Target, a DUF4440 domain-containing protein from Fistulina hepatica ATCC 64428: MSSDAAAKWIHTYNDLMNKKDMEKLLEFGILENTVISFMNDEQHGKAAIIARWQENSQHFVSHTTEITHIDVVGKTAYAHGIGKAVLKVDPTNEIIGKSLAVFEFMDDKFELGVSKLVRLSIFTDTFDVFSKILAAKLKA

Starting nanobody (VHH): EVQLVESGGGLVQAGGSLRLFCAASGFTFRNDWMAWLRQAPGKRREWVALISGDGRTKYADSVKDRFTISRDNAKNTVSLQMNSLKPEDTAIYFCARQIRLSTLLWGQGTQVTVSS

Modelled complex:
């Protein structure tokens, strides 16, 4: 029951992210003091989250995540996914990789548009993305 | 305050070896990407070697099989072992940390000069 509600919440959030609808995404799931981290890179609050999303998204032709499995423990959900990305610096190749997103909620109700995140932590293998962006930036 | 300090540069004859060190402070870089870059006189800065937080590496073609990047997360250090040095390897070498997807911070560098 609670895992079904959490899955619906997380799929809704992911759909907004894949559509790049940041305005609705922030209204749907983010508090003024929510922390989002990508590996060790933390963004505190809505303004920082928007700025970092804009900075990072500039490198991609496309970037989407398909959620494959969700586990729920109390107010925390662990979402496994497969990310698919196409970089502007390498637009004919698709990078595919596994990810884990840890959703920490303010409550355990998982109500759409009501329950919000205290923290979202994203873990993924950045090797191919980073190395390609750096190599293109610093070619002699 | 984040600081990267390179050391170990110097003059070496072609065919020789040199080991560079980078001391990092002001952060714990267990999961950070680290890199060595270099800039030869009159040339643009280029990447040399990359190391991920979990120890995976990538090398520029010009240094592959001659250079080895390594890290010691307990000491917050990154090293570059340079073997079979060529005059073309003469450059200022910079240690760098990835702080964002496309943003690096680098130190002041250490000079490596390879004489023939």
């Amino acid at each position: 029951m609670s895992s079904d509600a959490a899955a619906k919440w997380i799929h809704t959030y992911n759909d907004l992210m894949n559509k790049k609808d940041m305005e609705k995404l922030l209204e749907f799931g983010i508090l003024e003091n929510t922390v989002i981290s990508f590996m060790n890179d933390e963004q505190h609050g809505k303004a920082a989250i928007i700025a970092r999303w804009q900075e990072n998204s500039q490198h991609f032709v496309s970037h989407t995540t398909e959620i494959t499995h969700i586990d729920v423990v109390g107010k925390t959900a662990y979402a496994h996914g497969i990310g698919k990305a196409v970089l502007k610096v390498d637009p004919t190749n698709e990078i595919i990789g596994k990810s884990l997103a840890v959703f920490e909620f303010m409550d355990d109700k998982f109500e759409l548009g009501v329950s919000k995140l205290v923290r979202l932590s994203i873990f993924t293998d950045t090797f191919d993305v980073f190395s390609k962006i750096l190599a293109a930036k610093l070619k002699a | 305050e984040v600081q990267l300090v390179e050391s170990g540069g110097g003059l070496v004859q072609a065919g020789g070896s040199l080991r560079l060190f980078c001391a990092a402070s002001g952060f714990t870089f267990r999961n950070d990407w680290m890199a060595w870059l270099r800039q030869a006189p009159g040339k643009r800065r280029e990447w040399v070697a990359l190391i991920s937080g979990d120890g995976r590496t990538k090398y520029a073609d010009s240094v592959k099989d001659r250079f080895t990047i390594s890290r010691d997360n307990a000491k917050n250090t990154v090293s570059l072992q340079m073997n079979s040095l060529k005059p073309e390897d003469t450059a200022i070498y910079f240690c760098a940390r990835q702080i964002r997807l496309s943003t690096l911070l680098w130190g002041q560098g250490t000079q490596v000069t390879v004489s023939s």

The site is mostly helical. Target residues T126 to L138 present a hydrophobic face that includes F127, F130 and L134, flanked by D125 and K137. A more polar target patch holds N40, D41, R52, E55, N56 and H59, alongside F38 and F60. Numbering is sequential along each chain and follows no antibody scheme. All structures and outcomes described here are computed from models of the interface, and none is measured. Each trial modifies the best design so far, called the parent sequence.

Trial 1 combines R56W, Q98I and L104I, and predicted binding is far weaker. In the parent sequence, binder R56 in CDR2 forms a salt bridge with target D125 and lies against F127, while binder Q98 and L104 in CDR3 cover target F130. Tryptophan cannot supply that charge, but the variant has no reliable pose from which to identify the cause.

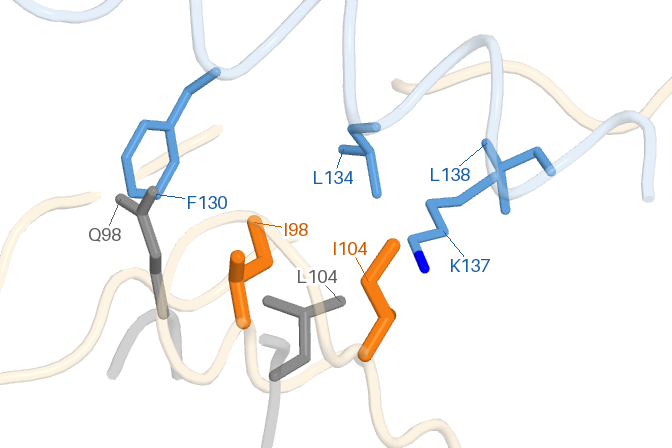
Binder L104I and Q98I near target F130 and L134, with old side chains in gray, new ones in orange and target residues in blue. Only one of the repeated predictions is pictured each time, with dashes for its possible hydrogen bonds; the text counts only contacts that most of the models share.

Trial 2, with S52R, S102G and L104R, gives a far poorer predicted binder. Binder S52 originally grazes target F127, binder S102 hydrogen-bonds to target H59, and binder L104 rests on target F130 and L134. The new complex cannot be modelled with confidence. Placing a charged arginine against those two hydrophobic residues is one plausible cost.

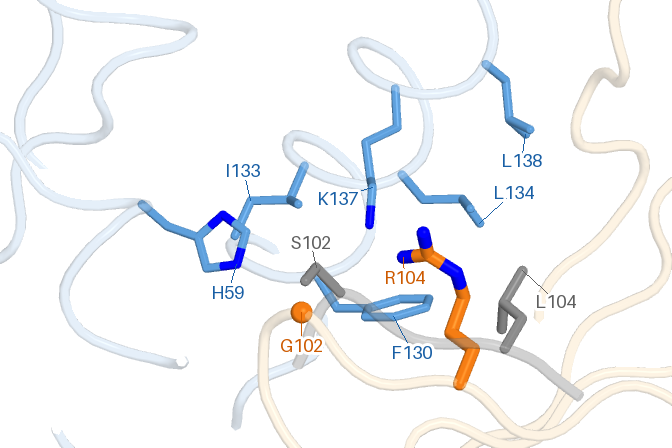
Binder L104R and S102G with target H59, F130, L134 and K137.

Trial 3 introduces N31S and L104Y, and predicted binding is essentially unchanged. Binder S31 in CDR1 hydrogen-bonds to target N40, which the asparagine only brushed. Binder Y104 keeps target L134 but gives up F130, which binder L101 now touches. The gains and losses may offset each other, and neither substitution is kept.

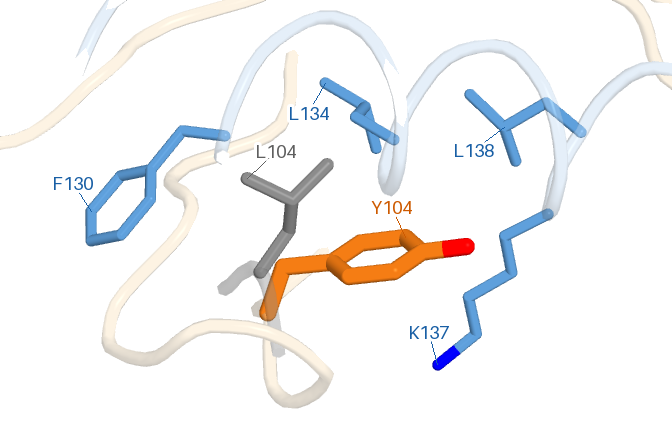
Binder L104Y beside target F130, L134, K137 and L138.

Trial 4 makes W33N, Q98N and I99V, yielding a far better predicted binder. In CDR1, binder N33 retains the tryptophan's hydrogen bond to target T126 and its packing against F127 and F130. Binder N98 still meets target F130, position 99 remains marginal, and binder L50 gains target F127. Smaller side chains may let the aromatic face settle more comfortably, but the similar contacts do not explain so large a gain, and no substitution is isolated. All three enter the parent sequence.

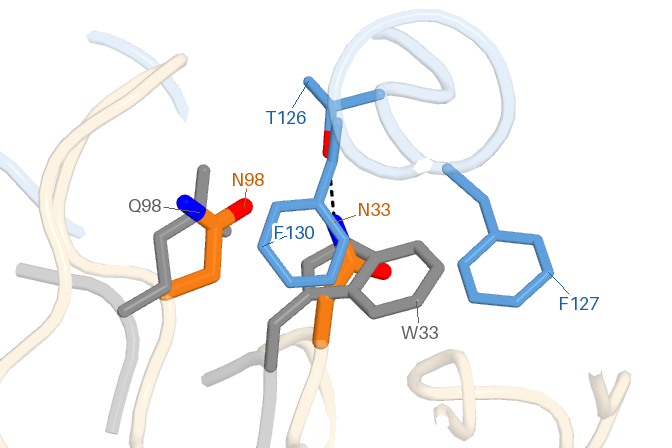
Binder W33N and Q98N with target T126, F127 and F130.

In trial 5, S52K and R100K make predicted binding far weaker. Binder K52 keeps the serine's contact with target F127 and adds a salt bridge to D125, while binder K100 preserves the arginine's bridge to target E55. However, binder N33 loses its hydrogen bond to target T126, and binder L50 loses target L134. The added ion pair may come at the expense of the fit along the helix.

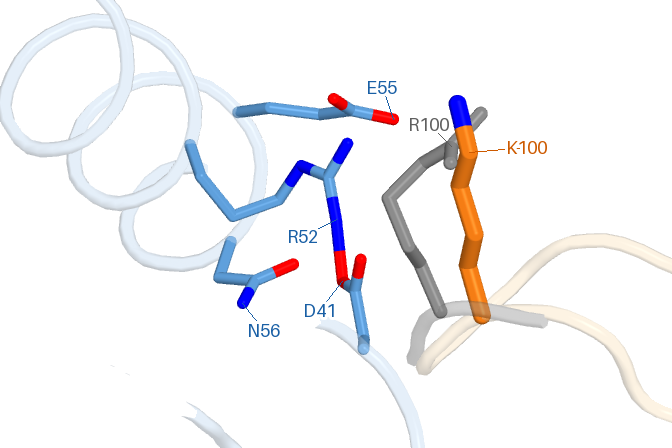
Binder R100K among target D41, R52, E55 and N56.

Trial 6 pairs K58F with L104W, and the variant is a far poorer predicted binder. In the parent sequence, binder K58 in CDR2 leans on target F127, and binder L104 on target F130 and L134. Larger, rigid rings could crowd this surface, although no dependable pose is available to show it.

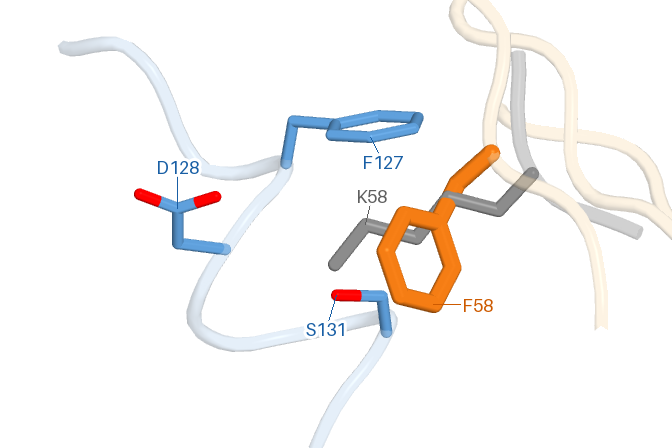
Binder K58F near target F127, D128 and S131.

Trial 7 tests T28S and R100S, with about the same predicted binding. Binder S28 makes only glancing contact with target N40. Removing binder R100 sacrifices the salt bridge to target E55 but also takes a positive charge away from target R52, so attraction and repulsion may roughly cancel. The parent sequence is retained.

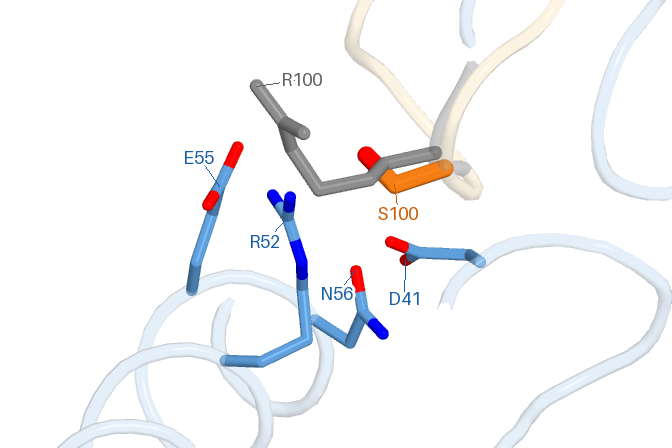
Binder R100S with target D41, R52, E55 and N56.

With L50I and L104F in trial 8, predicted binding is weaker. Binder I50 in CDR2 touches target F127, F130, S131 and L134, just as leucine does. Binder F104 keeps target F130 and L134 and also reaches K137. These contacts do not account for the decline.

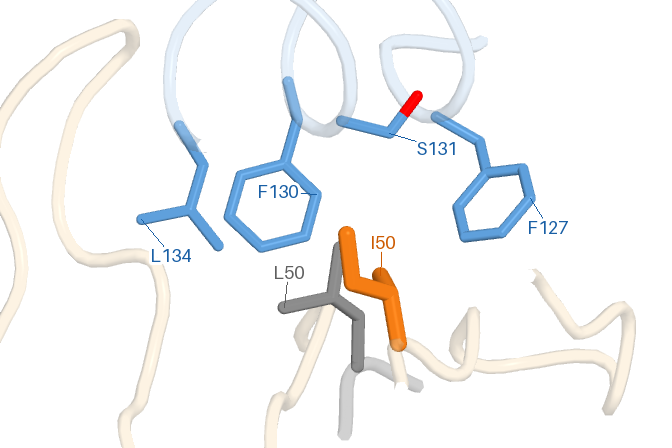
Binder L50I against target F127, F130, S131 and L134.

Trial 9 introduces I51P, S102D and L104D, producing a far poorer predicted binder. Beforehand, binder I51 hardly reaches the target, while binder S102 sits against target I133 and binder L104 against target F130 and L134. The variant has no trustworthy placement. Burying carboxylates on this nonpolar face is probably costly, and proline may distort the CDR2 backbone.

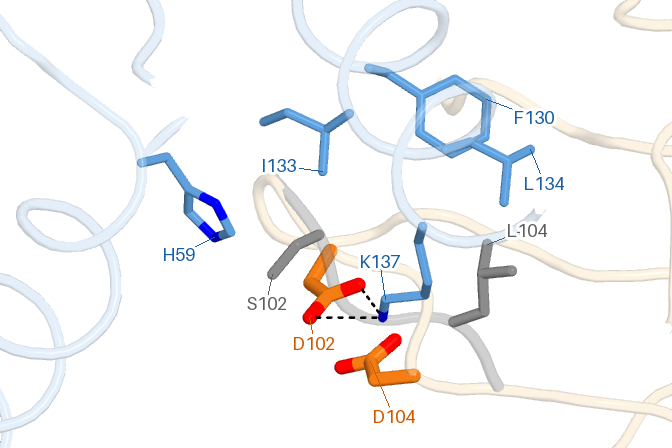
Binder S102D and L104D near target F130, I133, L134 and K137.

Trial 10 combines A35M and S102T, and predicted binding is much weaker. Binder M35 reaches target F130 and L134, where alanine makes little contact, and binder T102 adds target H59. Meanwhile, binder N33 loses target F127 and binder L50 loses target L134, suggesting that the added bulk displaces existing packing.

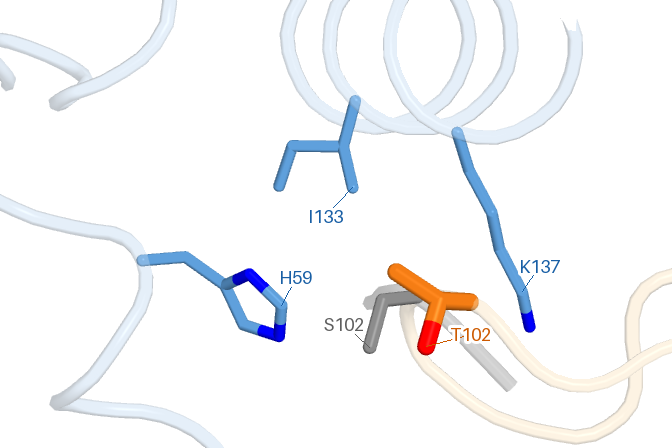
Binder S102T with target H59, I133 and K137.

Trial 11 combines L101I and S102G, and predicted binding is stronger. Where binder L101 touches only target N56, the branched isoleucine also meets the rings of target F38, H59 and F60. Binder G102 gives up target I133 but keeps the backbone hydrogen bond to K137, which needs no side chain on the binder. A better fit of CDR3 among these rings is a reasonable inference, though either substitution could contribute. The result also suggests that S102G was not the main liability in trial 2. Both substitutions are carried forward.

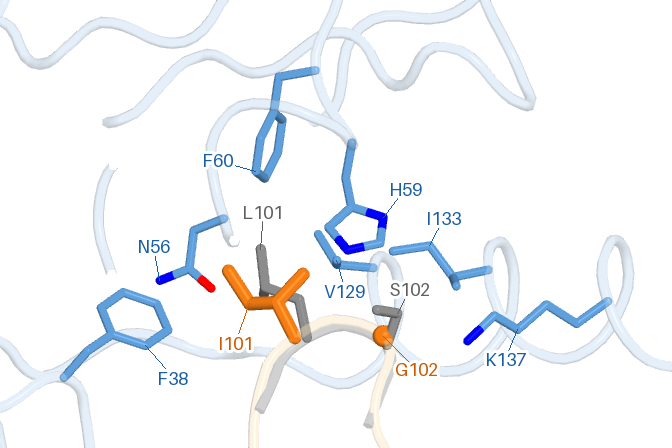
Binder L101I and S102G among target F38, N56, H59, F60 and K137.

In trial 12, N31G and D32S leave predicted binding about level. Binder position 31 has no consistent contact in either form. Binder S32 loses the aspartate's hydrogen bond to target N40, which binder T28 now touches instead. That bond appears dispensable, and the parent sequence stands.

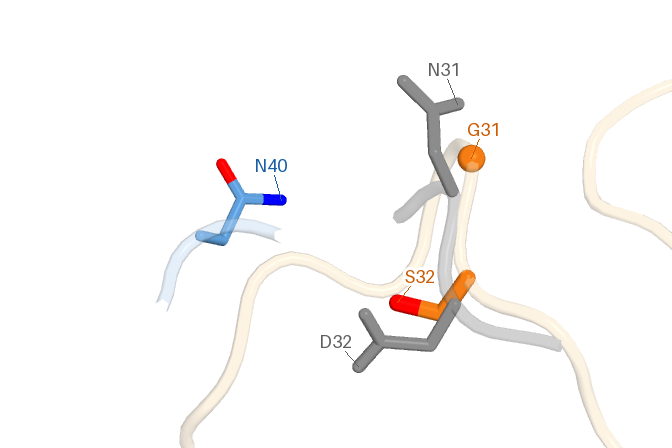
Binder D32S and N31G beside target N40.

Trial 13, comprising N98D, I101F and G102N, gives a much poorer predicted binder. Binder F101 keeps target F38 but leaves N56, H59 and F60 for T126, V129, F130 and I133. Binder D98 puts a charge against target F130. Either change may outweigh the extra hydrogen bond from binder N102 to target K137.

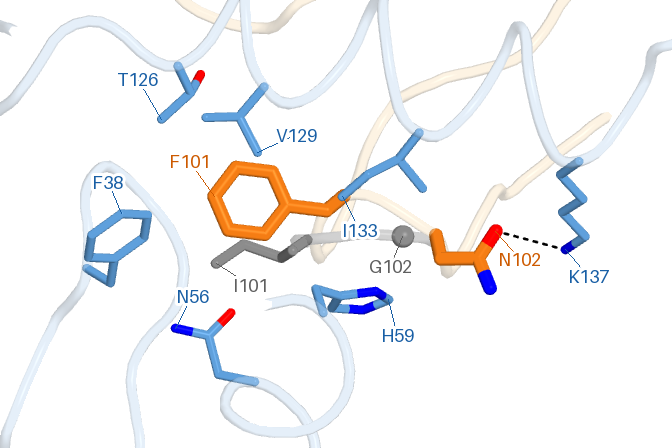
Binder I101F and G102N with target F38, H59, V129, I133 and K137.

Trial 14 makes R56L and I101S, and predicted binding is far weaker. Binder L56 still touches target F127 but cannot form the salt bridge to D125. Binder S101 hydrogen-bonds to target N56 and stays against H59, while losing F38 and F60. New polar contacts elsewhere apparently fail to compensate, and the costs of the two substitutions cannot be separated.

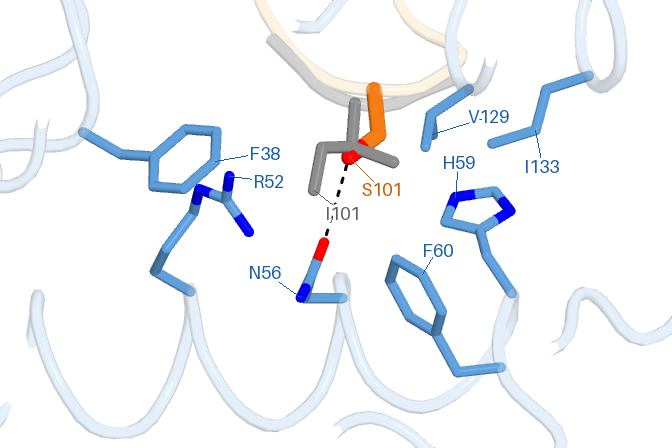
Binder I101S near target F38, N56, H59 and F60.

In trial 15, A35D, R100D and I101V yield a far poorer predicted binder. In the parent sequence, binder A35 lies at the edge of target F130 and L134, binder R100 pairs with target E55, and binder I101 contacts target F38 and F60. No confident model of the variant emerges. The aspartates would plausibly face a hydrophobic surface at binder position 35 and the acidic target residues D41 and E55 at position 100, while valine offers less packing surface.

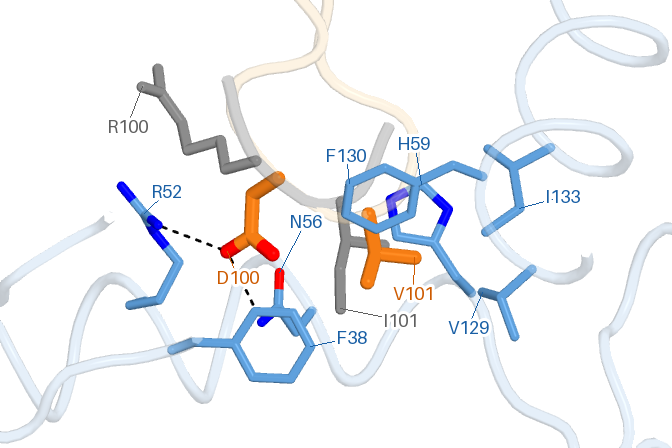
Binder I101V and R100D with target F38, R52, N56 and H59.

The best design carries W33N, Q98N, I99V, L101I and S102G. It is a far better predicted binder than the starting nanobody, and its interface is modelled with confidence.

Final sequence: EVQLVESGGGLVQAGGSLRLFCAASGFTFRNDNMAWLRQAPGKRREWVALISGDGRTKYADSVKDRFTISRDNAKNTVSLQMNSLKPEDTAIYFCARNVRIGTLLWGQGTQVTVSS

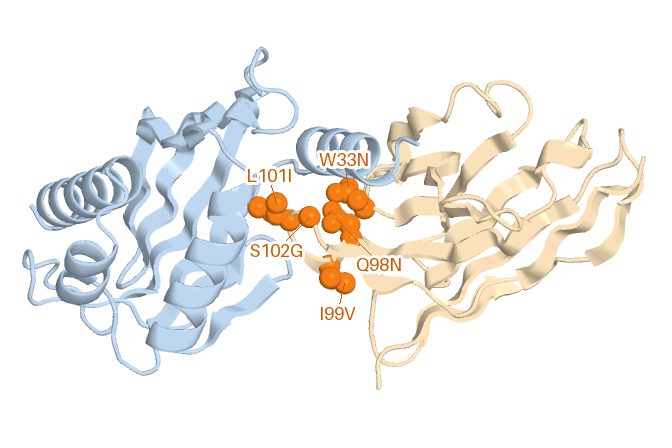
The whole final complex, with the target in pale blue, the binder in pale orange and side chains that differ from the start as orange spheres.

For this target, the predictions favor close, uncrowded coverage of the hydrophobic helix. Binder N33 and N98 provide compact, neutral side chains against target F130, with N33 also hydrogen-bonding to target T126. Leucines at binder positions 50 and 104 cover target F130 and L134, and framework residues L37 and W47 extend the contact to target L138. In CDR3, the preferred pair is isoleucine at 101, against target F38, H59 and F60, and glycine at 102, whose backbone bonds to target K137. Binder R56 is best left paired with target D125, although it is never replaced alone. Binder positions 28, 31 and 32 appear tolerant, as does position 100 toward serine.

The predictions disfavor combinations that put charge at binder positions 35, 98 or 104, add bulk at 35 or 52, or pull residue 101 away from target F60. Aromatic residues at binder position 104 bring no evident gain, with only tyrosine appearing in a neutral variant. Because the substitutions come in groups, these preferences remain inferences, but extra contacts or an additional salt bridge do not by themselves ensure stronger predicted binding.